A phenylalanine in a loop of elongation factor 1-beta is the landmark of this target site, and the 92-residue minibinder studied here starts with several side chains gathered around it. All structures and binding effects described are computed; none is measured.

Target sequence: MSQGSVATTFKIMPDSVETDLDQLEKEIKEKIKPSKLERIPIAFGLNAIVIVKVIDEKEGELDRITEEIKSIPGVREAEITNVARSW

Starting binder: GLLDIDLDDENISEEDFDRYAAAVIVDYFGEWSERAARRLVRYAVELDGGLSREERRVIVRGMAEEPEAFRRRLRAWLRRNRDEVRRIRRDQ

Modelled complex:
Amino acid sequence: MSQGSVATTFKIMPDSVETDLDQLEKEIKEKIKPSKLERIPIAFGLNAIVIVKVIDEKEGELDRITEEIKSIPGVREAEITNVARSW
Amino acid sequence: GLLDIDLDDENISEEDFDRYAAAVIVDYFGEWSERAARRLVRYAVELDGGLSREERRVIVRGMAEEPEAFRRRLRAWLRRNRDEVRRIRRDQ
């Protein structure tokens, strides 16, 4: 039986109030290739980056992608906020 | 002290966050009462749908570790929201 996929929403918190979000967004687009990316406010003029990435439902894949996101310079945290079966 | 919070604690409660953030605002700007600063913190958090545990931790670290950068960003935010900020300050 073929594996399904999940549309996974990550909220990505920068490591500094001075992180260049334009550069960070470019790095995320190049390395992760999400289907959606937007900048959202979290509080006090600080922003997070929200992405949607379609990920295969196989053992360890969500964890692998999460660690890949966290490895990008300028990322402090990556939080999964939603997981929905893509098909 | 004013900034006496455990930065390594992954479980910063909503109450501890509000108290700490309000204290930072009073320290940064000086003309805010603690009561008004707490109301501002609640307004800012509610405006954007609330904060997760991880978001509270990240913000607290920014306030503590990068105070000048945070102060500049907060000042810009206050200007963008000046109508609501004036309302909050008027009621102190």
């Amino acid at each position: 039986m073929s594996q399904g996929s999940v549309a996974t929403t990550f909220k990505i918190m920068p490591d500094s109030v001075e992180t260049d979000l334009d550069q960070l967004e470019k790095e995320i687009k190049e390395k992760i290739k999400p289907s959606k990316l937007e900048r959202i406010p979290i509080a006090f003029g600080l922003n997070a980056i929200v992405i949607v990435k379609v990920i295969d439902e196989k053992e360890g894949e969500l964890d692998r992608i999460t660690e890949e996101i966290k490895s990008i310079p300028g990322v402090r945290e990556a939080e999964i906020t939603n997981v929905a079966r893509s098909w | 002290g004013l900034l006496d919070i455990d930065l390594d604690d992954e479980n910063i409660s909503e109450e501890d966050f509000d108290r700490y953030a309000a204290a930072v605002i009073v320290d940064y700007f000086g003309e805010w009462s603690e009561r008004a600063a707490r109301r501002l913190v609640r307004y800012a958090v509610e405006l954007d749908g609330g904060l997760s545990r991880e978001e509270r931790r990240v913000i607290v670290r920014g306030m503590a570790e990068e105070p000048e950068a945070f102060r500049r960003r907060l000042r810009a935010w206050l200007r963008r929201n000046r109508d609501e900020v004036r309302r909050i300050r008027r009621d102190q």

That phenylalanine, target F44, meets binder V41, A44, M63, F70, L74 and W77. Nearby, the target's strands present nonpolar M13, P41, I42 and L46 alongside charged K11, R76, E77 and E79, while another target loop carries S16, V17 and E18. All mutations are in the binder.

## Trial 1

What do R72N, R73W and W77S, all in helix 4, do to the starting design?

They are predicted to weaken binding. Position 72 loses its salt bridge to target E18, and the small serine at 77 no longer reaches target F44. Position 73 trades hydrogen bonds to the target backbone for packing against A43, F44 and G45, and the binder shifts. The new packing apparently cannot make up for the losses.

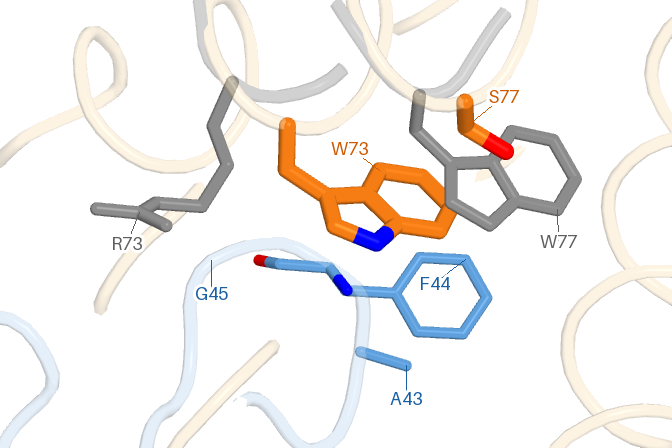
R73W and W77S near target A43, F44 and G45, with the old binder overlaid on the new pose, old side chains gray, new ones orange and target residues blue. Here and below, any dashes link polar atoms that lie close in one sampled model; only those that persist from model to model count as bonds in the text.

## Trial 2

How does the starting design fare with D48W, R72N and W77L?

Predicted affinity falls sharply. Originally, D48 in helix 2 rests against target P41 and I42, R72 pairs with target E18, and W77 lies against target F44. The mutant cannot be placed reliably, so there are no new contacts to show which change matters most.

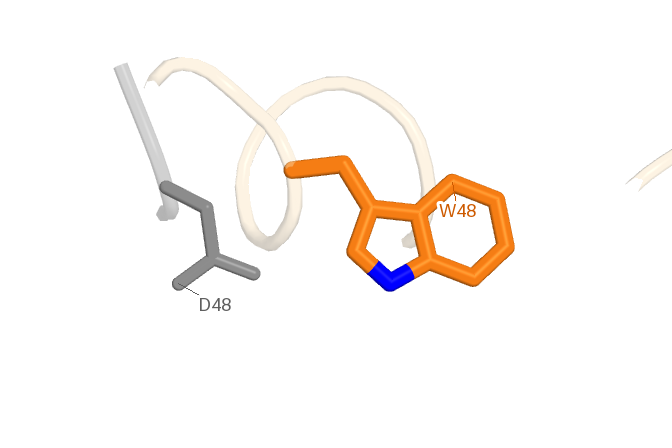
D48W, with the old binder overlaid on the new pose and no target residue near enough to draw.

## Trial 3

What follows from V58G and I59V in helix 3, together with W77F?

The combination is computed to be highly unfavorable, and its docking is uncertain. All three side chains shrink: V58 from a contact with target M13 and R76, I59 from target I42, and W77 from target F44. Lost nonpolar packing is a plausible cause, and glycine may also loosen the helix.

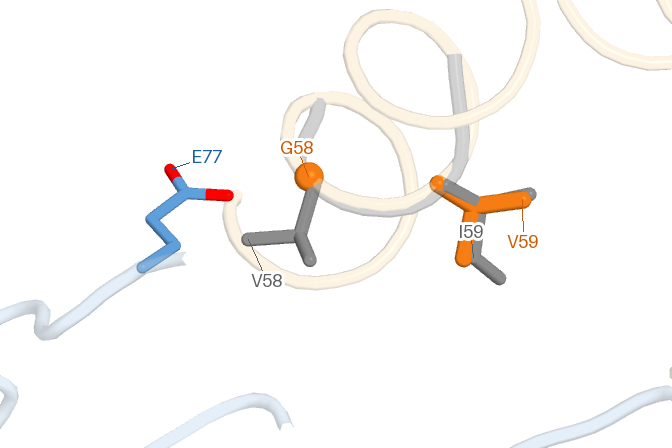
I59V and V58G with target E77, the old binder superimposed on the new pose.

## Trial 4

What does W77V do by itself?

It is expected to hurt binding badly, and it leaves no dependable pose. This isolates binder W77, whose broad ring probably covers target F44 in a way a short, branched valine cannot. The milder loss with serine in trial 1 may reflect the accompanying W73, which reaches F44 and could partly stand in.

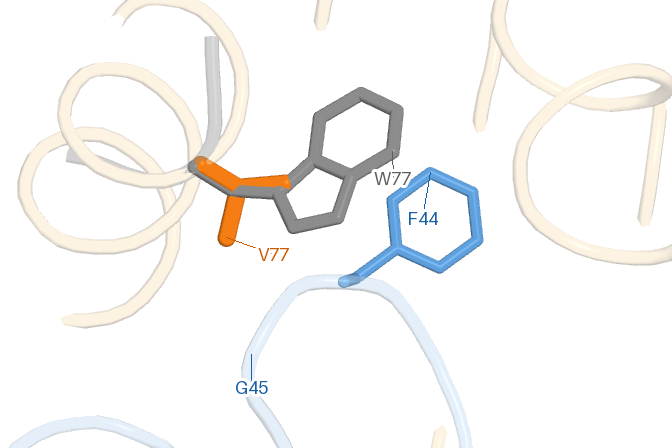
W77V beside target F44 and G45, the old binder superimposed on the new pose.

## Trial 5

Do R57V, A69S and R72Y help or hurt?

They are expected to hurt. Replacing the arginines in helices 3 and 4 removes salt bridges to target E77 and E18. Position 69 exchanges packing against target V17 and E18 for a hydrogen bond to E18. Elsewhere, binder E66 lets go of target S16, and target R76 pairs with binder E10 and E54 instead of E65. The rearranged polar network seems a poorer fit.

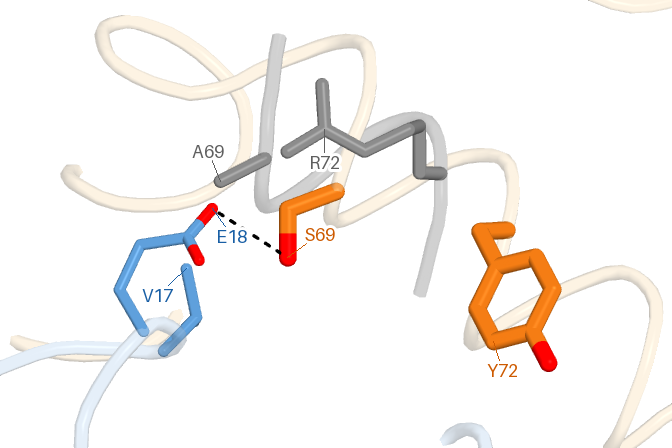
A69S and R72Y beside target V17 and E18.

## Trial 6

What is the effect of E54W, I59A and F70I?

They are predicted to weaken binding greatly. Binder E54 only grazes target E79, but I59 sits against target I42, and F70 in helix 4 spans target F44 and L46. Trimming those two probably hollows out the nonpolar interface, although the mutant's placement is too uncertain to confirm it.

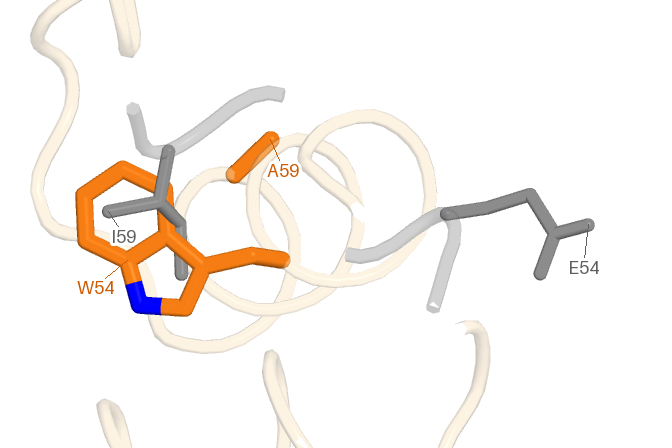
I59A and E54W, with the old binder overlaid on the new pose and no target residue within drawing range.

## Trial 7

How do A44Y, L51Y and W77N compare with the starting residues?

They are computed to be strongly unfavorable, with no trustworthy pose. Bulky tyrosines replace an alanine touching target F44 and a loop leucine touching target I42. Crowding is possible, but losing binder W77 from beside F44 could be enough, given trial 4.

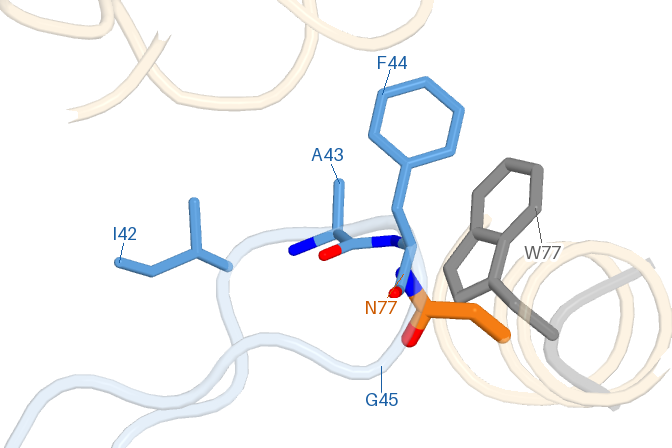
W77N near target I42, A43, F44 and G45.

## Trial 8

Which way does predicted affinity move with W32R, D48R and A69E?

It falls steeply, and the binder's position becomes unclear. The loop residue W32 has no lasting target contact to lose, though it might support the fold. The other mutations put a long cation where the binder met target P41 and I42, and an acid where it met target V17 and E18. Repulsion from E18 is one possible contributor.

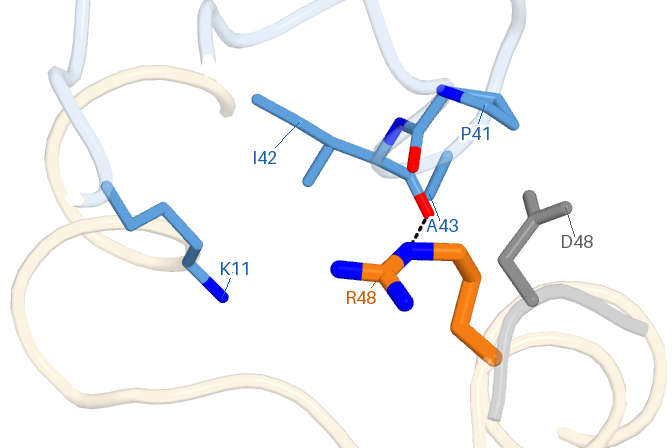
D48R near target K11, P41, I42 and A43.

## Trial 9

What does D48N do by itself?

It is predicted to strengthen binding, giving a new best design so far. Asparagine keeps the contact with target P41 but not I42, and binder F17 in helix 1 now reaches target F44. A neutral amide of similar size probably suits this nonpolar stretch better than a carboxylate, which is costly to shield from water.

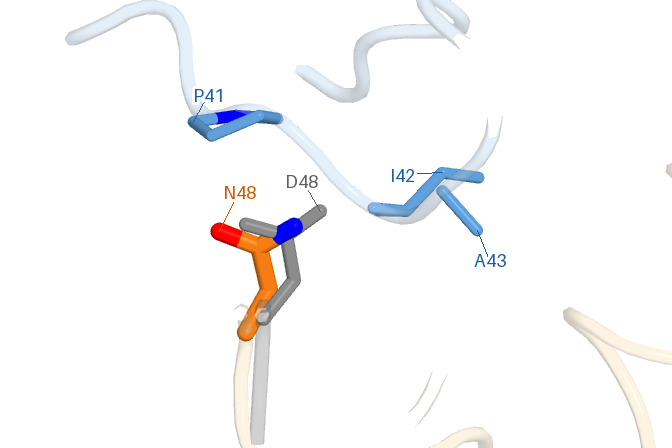
D48N beside target P41, I42 and A43.

## Trial 10

With N48 in place, what comes of adding V41I, E55D and L74F?

Predicted affinity rises, and all three are carried forward. Binder I41 only brushes target F44, while F74 maintains the leucine's contact with it, now between aromatic residues. The shorter D55 keeps the salt bridge to target K11 but leaves M13. Binder N48 gains hydrogen bonds to the backbone of target P41 and I42, although some packing elsewhere is lost. No single mutation can be credited.

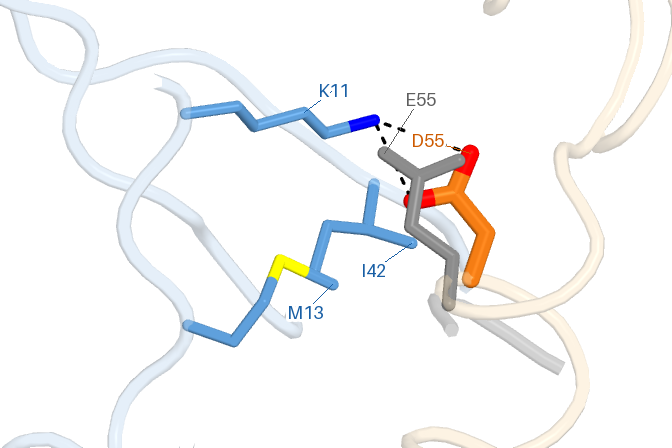
E55D beside target K11, M13 and I42.

## Trial 11

How does that design respond to I41V, E54V and G62W?

The set is computed to be favorable and becomes the best design so far. The restored V41 again rests on target F44. Position 54 moves from target M13 to E77 and E79, with no negative charge to oppose them. In helix 3, where glycine scarcely reached target V17, W62 spreads across M13, P14, S16, V17 and L46. Filling that space is a likely benefit, though it is not tested alone.

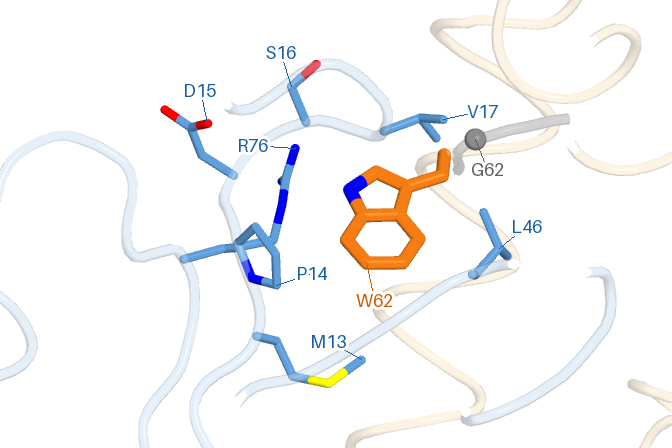
G62W among target M13, P14, S16, V17 and L46.

## Trial 12

What happens when A44G removes a methyl group from helix 2?

Predicted affinity is essentially unchanged, and alanine stays. Its packing against target F44 gives way to glancing contacts with I42, A43 and F44, and binder I59 also loses touch with F44. The methyl group appears to contribute little overall.

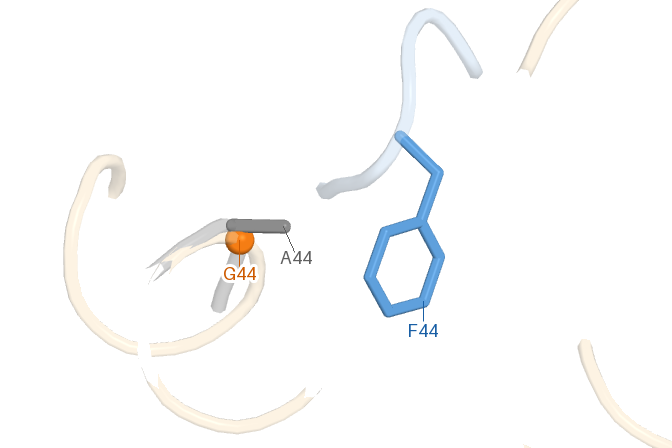
A44G beside target F44.

## Trial 13

What is the result of V54R, D55E and W62F, all in helix 3?

They are computed to be roughly neutral and are not kept. Binder R54 retains target E79 but loses E77, while E55 preserves the salt bridge to target K11 and adds M13. Binder F62 covers much of the tryptophan's patch on the target, gaining D15 and losing M13. A smaller aromatic ring seems adequate in this company.

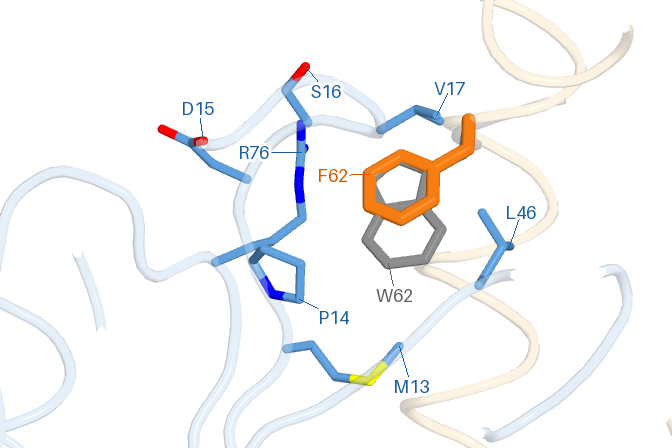
W62F among target M13, P14, D15, S16, V17 and L46.

## Trial 14

How does the best design so far fare with V45K, D55K and V58Y?

These mutations are expected to hurt considerably. Position 45 loses its faint contact with target I42 and A43. The lysine at 55 turns a salt bridge with target K11 into a meeting of positive charges, a likely penalty. Binder Y58 gains packing against target P14 and I42 and a hydrogen bond to the P14 backbone, yet binder F17 and I59 come away from target F44.

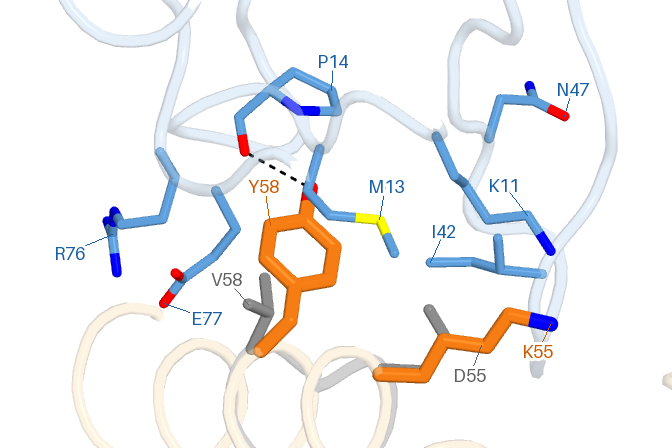
V58Y and D55K near target K11, M13, P14, I42 and R76.

## Trial 15

What do N48Y, F70L and W77H do together?

They are predicted to weaken binding substantially. Binder Y48 still meets target P41 and I42, and H77 still meets target F44 and G45. Binder L70 keeps target L46 but loses F44, and binder R73 parts from L46. These modest changes do not fully explain the drop, though smaller side chains may enclose F44 less well.

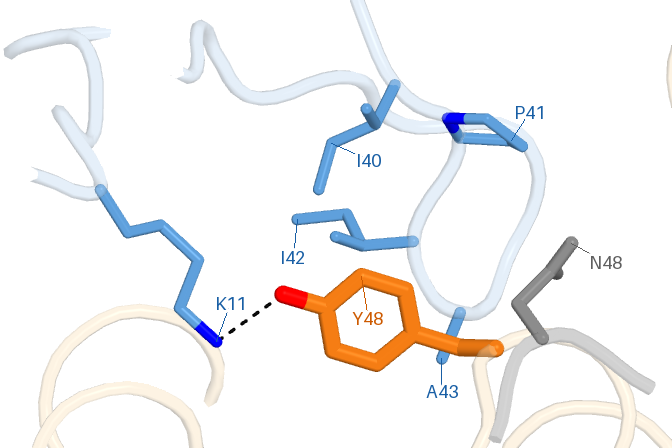
N48Y near target K11, P41, I42 and A43.

## Trial 16

Are V54E, W62F and E66D favorable or unfavorable?

They are computed to be very unfavorable. Binder E54 brings a negative charge close to target E77. In the binder's loop, the shorter D66 loses the glutamate's hydrogen bonds to target S16 and V17 and merely skims E18. Since F62 makes the same contacts as in trial 13, the two acidic replacements are the likelier causes.

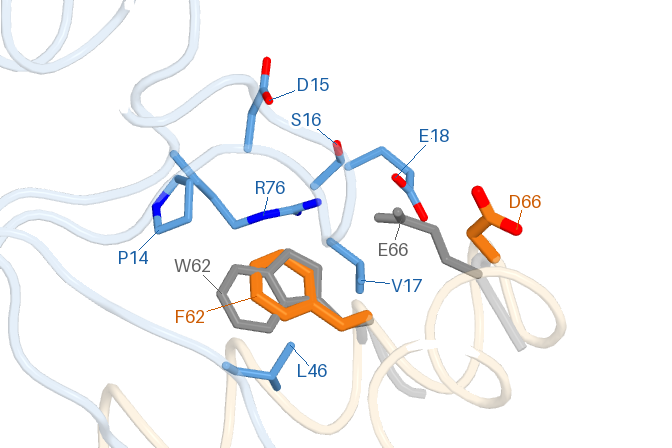
W62F and E66D near target P14, S16, V17, E18 and L46.

## Trial 17

What if V54E and W62F are combined with W77F instead?

Predicted affinity falls a long way. Binder E54 again sits near the like charge of target E77, and F62 lacks the tryptophan's contacts with target M13, P14 and L46. Binder F77 keeps target F44 but not G45, and binder F70 loses target L46. Repulsion and thinner packing may both contribute.

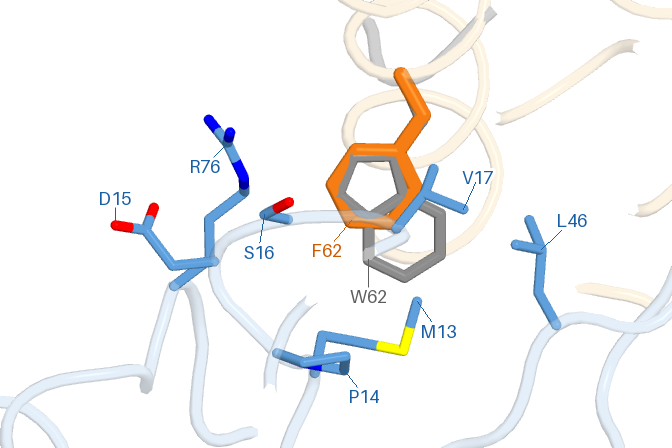
W62F near target M13, D15, S16, V17 and L46.

## What the target asks of a binder

The best design overall comes from trial 11. It carries D48N, E54V, E55D, G62W and L74F, has a confidently modelled interface, and is predicted to bind far more strongly than the start.

Final binder: GLLDIDLDDENISEEDFDRYAAAVIVDYFGEWSERAARRLVRYAVELNGGLSRVDRRVIVRWMAEEPEAFRRRFRAWLRRNRDEVRRIRRDQ

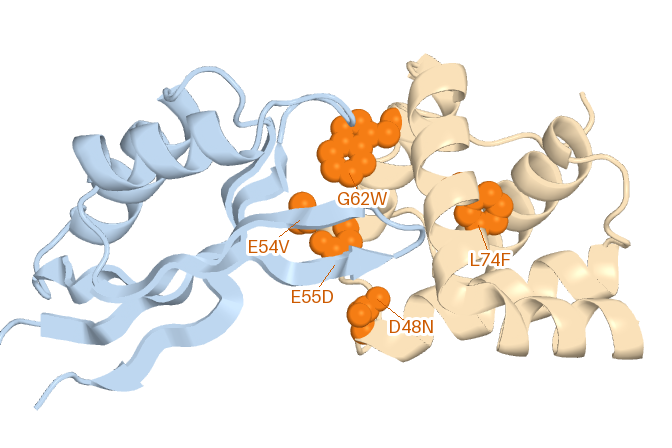
The final complex, with the target pale blue, the binder pale orange and side chains that differ from the start as orange spheres.

The predictions favor a nonpolar, largely aromatic enclosure for target F44. Tryptophan at binder position 77 has the clearest support, with F17, V41, I59, M63, F70 and F74 around it. They also favor neutral asparagine at binder position 48 beside target P41 and I42 and, on evidence from combined mutations, an aromatic ring at 62 against the target's P14 to V17 stretch and L46.

Around this core, the favored designs have an acid at binder position 55 for target K11, arginines at 57 and 72 for target E77 and E18, and a glutamate at 66 long enough to reach target S16 and V17. Valine or arginine at binder position 54 appears to suit the acidic patch around target E79. The predictions argue against shrinking binder W77 and, less directly, against trimming V58, I59 or F70, adding bulk at 48, or placing like charges beside target K11 and E77.